# Side-chain changes in a minibinder against a DUF1823 family protein

The target is a DUF1823 family protein from an unclassified Synechococcus.

Target sequence: MKDELLWQILDGGLEDHLVCELIWERLGYLQAADLVWQAGPATPPEWSKAYPIAPDFIAERAPTVMLTRSIPTAYKQLLKEELGFKGYQINQLVPRLTRRATAVSWLLAWRKTKDGPVGSINK

Starting binder sequence: QESSEEMLFIAAKSVEEAIAAFRKNASQFTEKKNYVIRVKGAFPNDDGTLFIQAALVDEEEEEEEQ

Backbone model:
């Protein structure tokens, strides 16, 4: 996942639904024939139990709270460390942008775990 | 029941300014009036502002009465 896409998400680009799809895919959700995303065999049990139908991380607080909790403490600074994100302006303090930042934080953590031993050791 | 935390990410001159901004805008995030702002970190930016990470916490835990 490229930093340019992550910045587009932070800046309010990319439709909310597409932002959610990036996370659903990585959580193992599968798009059914009716275009509804449902928990799949790879979806962690705590996610499939709470959200058998893929949740909206941008429109709803409860899913974004669970997403936040799932970010390992060691990776909670990747917005700053990997992207140089400085925080939103006070006049941009709205749920849509804040939850997009949480989504990007989670995606960075996912990328770091995928790039960790394989990507950083002797690939 | 675990507390409900939503992260907040702003650039501000001080932690106090960031908290005031969160309180002014809290109704966009929660309908509860008894929320708490918990600062998780404050990191210097190159421009003299702080990158402030905070949690907006509201608790919805109900205990069953006998």
């Amino acid at each position: 996942m490229k930093d340019e896409l992550l910045w587009q998400i932070l800046d309010g680009g990319l439709e909310d639904h597409l932002v959610c799809e990036l996370i659903w895919e990585r959580l193992g959700y599968l798009q059914a024939a009716d275009l509804v995303w449902q928990a799949g065999p790879a979806t962690p049990p705590e996610w499939s139990k709470a959200y058998p139908i893929a949740p909206d991380f941008i429109a709803e607080r409860a899913p974004t709270v669970m997403l936040t909790r799932s970010i390992p403490t060691a990776y909670k600074q990747l917005l700053k460390e990997e992207l140089g994100f400085k925080g939103y302006q006070i006049n941009q303090l709205v749920p849509r942008l804040t939850r997009r930042a949480t989504a990007v934080s989670w995606l960075l953590a996912w990328r770091k775990t995928k790039d960790g031993p394989v990507g950083s050791i002797n690939k | 029941q675990e507390s409900s935390e939503e992260m907040l990410f702003i650039a501000a001159k001080s932690v106090e300014e960031a908290i005031a901004a969160f309180r002014k805008n809290a109704s966009q995030f929660t309908e509860k009036k008894n929320y708490v702002i918990r600062v998780k970190g404050a990191f210097p930016n190159d421009d003299g502002t702080l990158f402030i990470q905070a949690a907006l916490v509201d608790e919805e835990e109900e205990e069953e009465e006998q």

All structures and outcomes here are computed predictions, not measurements.

## The binder's strands and the target's arginines

The first trial makes the binder changes Glu5→Ile, Phe51→Tyr and Leu56→Glu, and the model predicts impaired binding relative to the starting design, which remains the incumbent. Tyr51 lies against target Lys80, Phe85, Lys86 and Gly87, as the phenylalanine does, and position 5 stays peripheral. Position 56 loses its backbone hydrogen bond to target Arg61, and binder Glu6 loses its salt bridge to the same arginine. These losses may outweigh new contacts elsewhere.

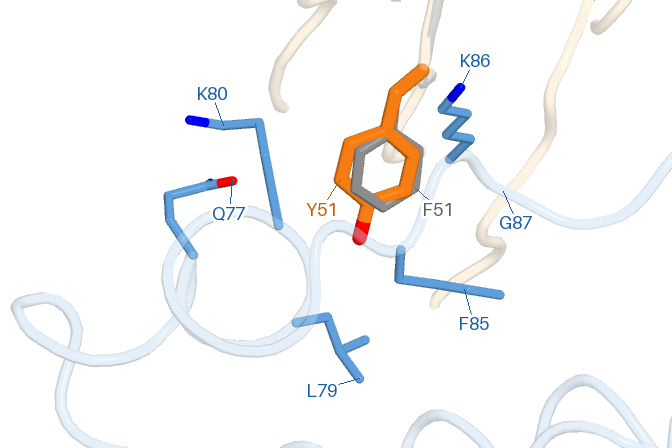
Phe51→Tyr beside target Lys80, Phe85, Lys86 and Gly87, with the old side chain in gray, the new one in orange and target residues in blue. Only one of the repeated predictions is pictured each time, with dashes for its possible hydrogen bonds; the text counts only contacts that most of the models share.

In the Ser4→Glu, Glu6→Gln, Leu8→Val variant, the binder's predicted hold on the target is weaker. Glu6, on the first strand, pairs with target Arg61 and Arg99, whereas the similarly sized but neutral glutamine only grazes them. Position 4 also gives up a backbone hydrogen bond to Arg61. Closer packing of Val8 on target Leu93 and Thr98 apparently does not compensate.

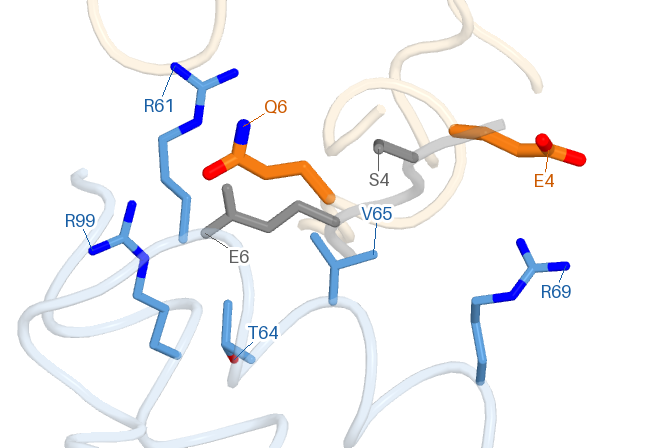
Glu6→Gln and Ser4→Glu with target Arg61, Arg69 and Arg99.

The Glu6→Arg, Leu56→Arg form is predicted to grip the target far less tightly. Arg6 rests on target Val65 in place of bridging to Arg61 and Arg99. Arg56, on the third strand, loses the backbone bond to Arg61 and finds no stable partner. Bringing positive charge to an already positive patch probably adds to the cost of the lost bonds.

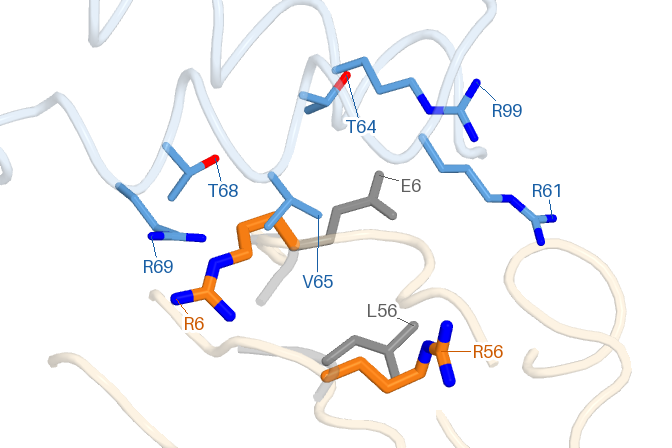
Glu6→Arg and Leu56→Arg with target Arg61, Val65 and Arg99.

With Ser4→Asp, Gln28→Gly and Asn45→Gln, computed binding comes out weaker than for the incumbent. Asp4 trades the backbone bond to target Arg61 for a salt bridge to target Arg69, and binder Glu6 stops packing against Arg61. Gly28, in the helix, has no side chain to cover target Pro95, and glycine also tends to destabilize helices. Gln45 preserves the asparagine's contacts with target Lys86, so the other changes are likelier causes.

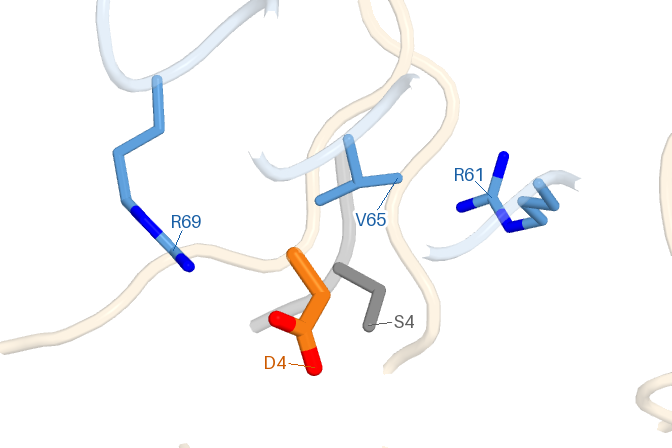
Ser4→Asp with target Arg61, Val65 and Arg69.

Predicted binding of the Glu6→Asp, Met7→Val variant is essentially unchanged, and the incumbent stays. Asp6 leaves the arginines, but neighboring binder Glu5 takes over the salt bridges to target Arg61 and Arg99. Position 7 makes only glancing contact with either side chain. This suggests that the arginines need an acid nearby, whichever position supplies it.

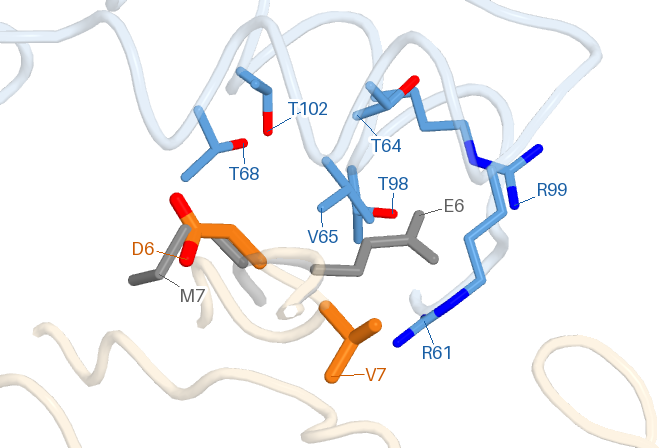
Glu6→Asp and Met7→Val with target Arg61, Thr68, Thr98 and Arg99.

For Glu6→Asp, Phe9→Tyr and Phe22→Ala, the model indicates little change in binding, so none is carried forward. Here Asp6 itself bridges to target Arg61 and Arg99. Tyr9 retains the phenylalanine's packing on target Leu79, Phe85 and Ala101 and its backbone pairing with target Tyr88, and adds a hydrogen bond to target Thr102. Ala22 in the helix is too short to pack on target Leu93 as Phe22 does, so gains and losses may cancel.

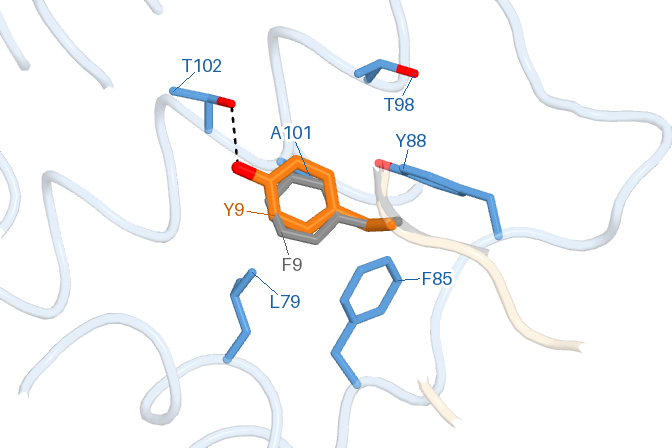
Phe9→Tyr with target Leu79, Phe85, Tyr88, Ala101 and Thr102.

The Glu6→Val, Leu8→Phe, Glu17→Gln variant has a weaker predicted hold on the target. Val6 packs against target Arg61 and Val65 but cannot form salt bridges. Phe8 makes firmer contact with target Thr98, and Gln17 touches target Ile90 just as the glutamate does. Nonpolar contact appears to be a poor substitute for charge at position 6.

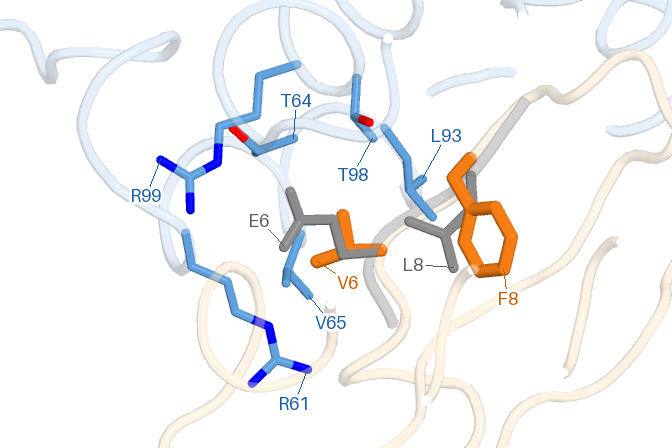
Glu6→Val and Leu8→Phe with target Arg61, Val65, Thr98 and Arg99.

## The binder's helix and the target's loop

The Ser3→Leu, Phe29→Tyr form is predicted to grip the target more tightly and becomes the incumbent. At position 29 in the helix, either ring packs on target Leu93, Val94, Pro95 and Thr98. The tyrosine adds hydrogen bonds to the Val94 backbone and to Thr98, which suits a site that mixes nonpolar and polar groups. Leu3, like the serine, only brushes target Arg69. Tyr29 is therefore the more plausible source of the gain, although it is not tested alone.

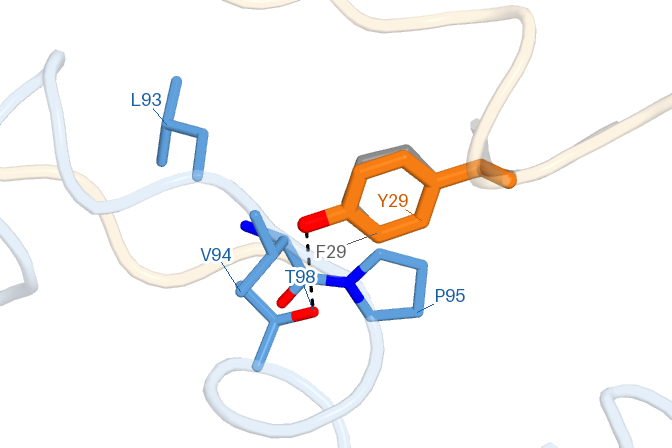
Phe29→Tyr with target Leu93, Val94, Pro95 and Thr98.

With Ala11→Asn, Asn25→Val and Gln28→Asp, predicted binding comes out stronger than for the incumbent, and all three changes are carried forward. Asn11, on the first strand, keeps the alanine's backbone pairing with target Tyr88 and its contact with target Gly87. Its longer, polar side chain also reaches target Lys86 and Gln89 and hydrogen-bonds to the Lys86 backbone. Binder Asp47 gains a salt bridge to that lysine. Val25 remains marginal at target Leu93 and Asp28 still rests on target Pro95, so the improvement probably arises around Lys86.

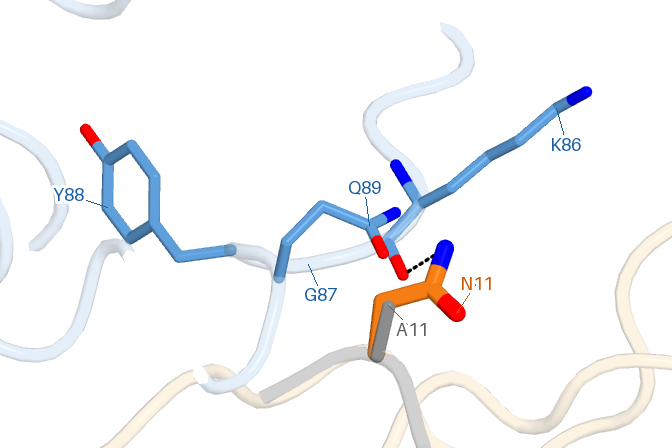
Ala11→Asn with target Lys86, Gly87, Tyr88 and Gln89.

Predicted binding of the Glu5→Gly, Tyr29→Phe, Gln53→Met variant is impaired. Phe29 keeps the ring packing but loses the hydrogen bonds to target Val94 and Thr98. Met53, on the third strand, packs on target Lys76 and Gln77 in place of the glutamine's hydrogen bond to Gln77. Position 5 stays peripheral, while binder Glu2 loses its salt bridge to target Arg69. The cost may be spread over these polar losses.

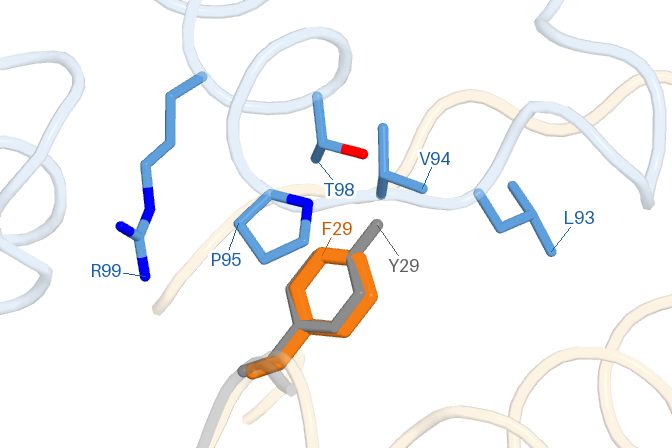
Tyr29→Phe with target Leu93, Val94, Pro95 and Thr98.

## The charged side of the interface

For Glu5→Gly and Met7→Asp, the model predicts roughly unaltered binding, and the incumbent stands. Asp7 keeps the methionine's contact with target Thr68 and adds a salt bridge to target Lys76. Binder Lys40 also comes close to Lys76, and that repulsion may offset the gain. Gly5, like the glutamate, only skims target Val65 and Thr68.

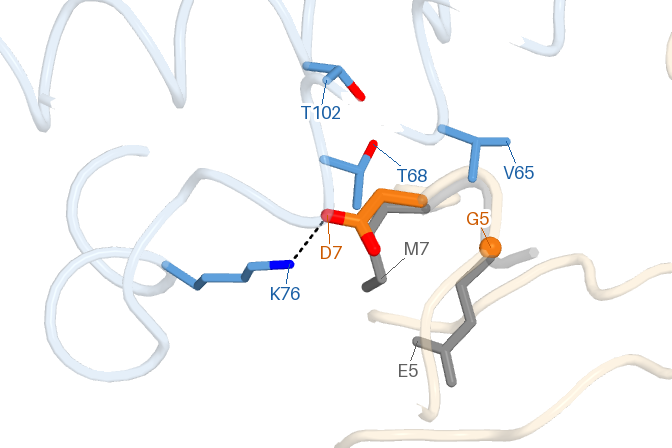
Met7→Asp and Glu5→Gly with target Val65, Thr68 and Lys76.

In the Leu3→Lys, Glu6→Gln, Leu56→Lys variant, the binder's predicted hold is far weaker. Gln6 touches target Arg61 but loses the salt bridges to it and to target Arg99. Lys56 replaces the leucine's packing and backbone bond with a positive charge close to Arg61. Lys3 sits loosely near target Arg69, which loses its bridge to binder Glu2. As in the third trial, removing the acid while adding bases probably mismatches this surface.

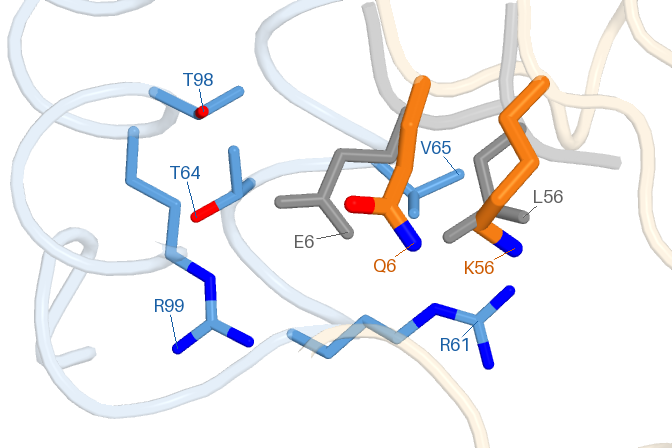
Glu6→Gln and Leu56→Lys with target Arg61, Thr64 and Arg99.

The Tyr29→Phe, Asp58→Thr form is predicted to grip about as tightly as the incumbent and is not adopted. Phe29 again lacks the hydrogen bonds to target Val94 and Thr98. Thr58, on the third strand, exchanges a salt bridge to target Arg61 for a hydrogen bond and packing, and binder Leu3 and Ser4 gain contacts with target Arg69 and Val65, respectively. Either these compensate or the tyrosine hydroxyl contributes less than the earlier trials suggest.

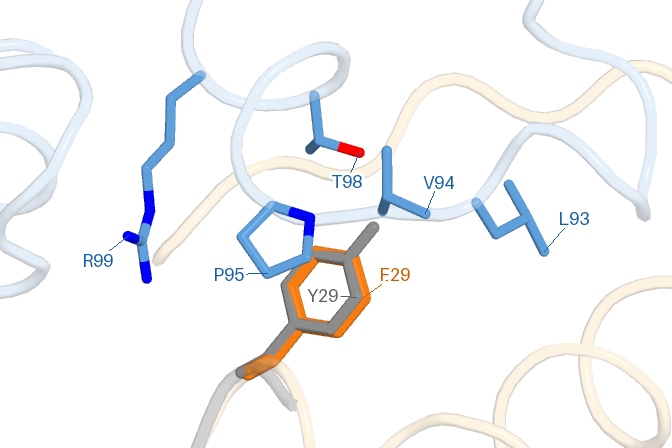
Tyr29→Phe with target Val94, Pro95 and Thr98.

## The third strand against the target's loop

With Glu2→Asp, Glu6→Asn and Phe51→His, computed binding comes out weaker than for the incumbent. Asp2 swaps the salt bridge to target Arg69 for a backbone bond to target Arg61, and neutral Asn6 bridges to neither Arg61 nor target Arg99. His51 stays against target Phe85, Lys86 and Gly87 and hydrogen-bonds to the Phe85 backbone, but shifts from target Lys80 to Leu79. The missing salt bridges could explain the result, leaving the histidine's role uncertain.

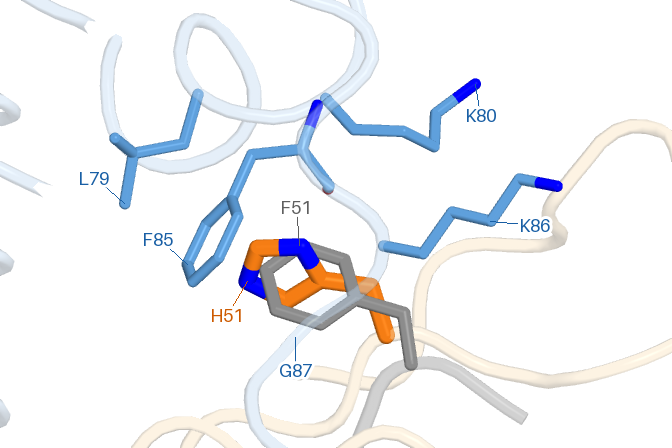
Phe51→His with target Leu79, Lys80, Phe85, Lys86 and Gly87.

Predicted binding of the Met7→Phe, Ala21→Phe, Phe51→Ala variant is severely impaired. Phe7 stays on target Thr68 and extends to target Lys76, while Phe21 in the helix touches target Ile90 as the alanine does. Ala51 retains only target Lys86, leaving Lys80, Phe85 and Gly87 without the ring that covers them. That lost packing is the likeliest cause, though binder Leu56 also disengages from target Arg61.

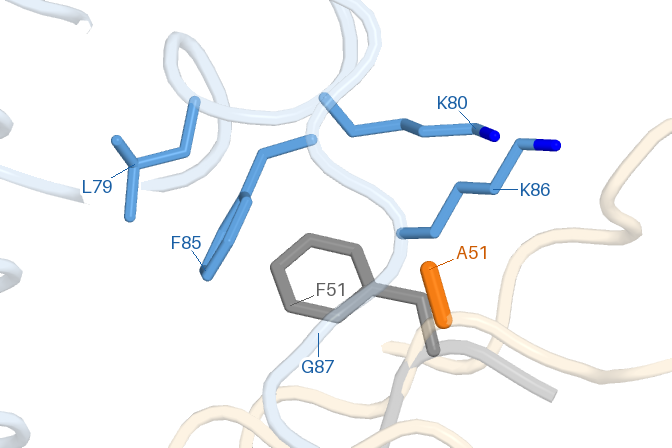
Phe51→Ala with target Lys80, Phe85, Lys86 and Gly87.

For Met7→Gln, Ala12→Ile and Phe51→His, the model predicts greatly impaired binding. Gln7 keeps the contact with target Thr68, whereas Ile12 loses the alanine's faint touch on target Ile90. His51 again bonds to the target Phe85 backbone and leaves target Lys80. Binder Asn11 and Asp46 lose their hydrogen bond and salt bridge to target Lys86. A smaller, more polar ring may fit this loop less well, but the contacts do not fully explain the size of the drop.

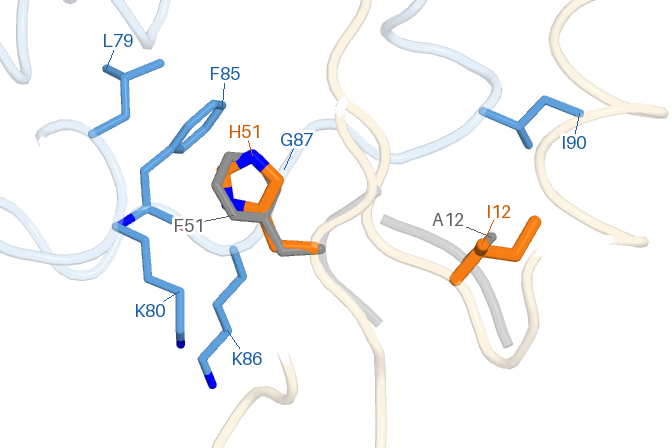
Phe51→His and Ala12→Ile with target Lys80, Phe85, Lys86 and Ile90.

## What the predictions favor

The best design comes from the ninth trial and carries Ser3→Leu, Ala11→Asn, Asn25→Val, Gln28→Asp and Phe29→Tyr. It is predicted to bind better than the starting design, with a confidently modelled interface.

Final binder sequence: QELSEEMLFINAKSVEEAIAAFRKVASDYTEKKNYVIRVKGAFPNDDGTLFIQAALVDEEEEEEEQ

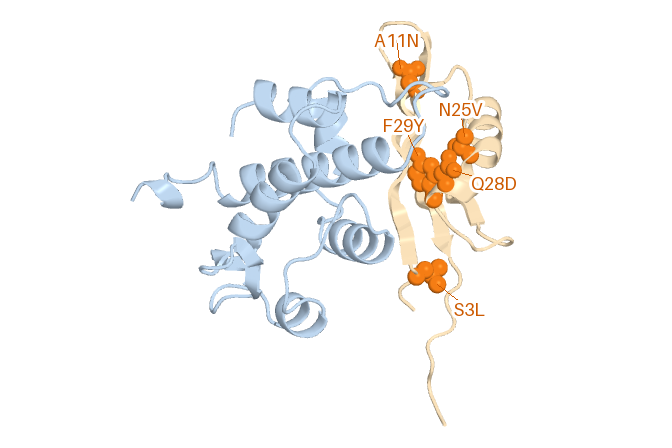
The whole final complex, with the target in pale blue, the binder in pale orange and side chains that differ from the start as orange spheres.

Because every trial combines changes, preferences at single positions are inferences. The most consistent is for an acid at binder position 6, facing target Arg61 and Arg99. Glutamate fills this role, aspartate appears tolerated, and every variant with another residue there has weaker predicted binding. Binder Glu2, Leu56 and Asp58 complete the contacts with target Arg69 and Arg61, although the charge at 58 seems less critical.

Along the target's loop, the predictions favor an aromatic ring at binder position 9 and backbone pairing of positions 9 and 11 with target Tyr88. They also favor asparagine at 11, with Asn45, Asp46 and Asp47 around target Lys86. Phenylalanine suits position 51, where every variant with tyrosine, histidine or alanine fares worse. Position 29 calls for a ring against target Leu93, Val94, Pro95 and Thr98, with tentative support for tyrosine. Positions 5 and 7 appear more permissive.

The predictions argue against removing the acid at position 6, placing basic residues near target Arg61, and shrinking the ring at position 51.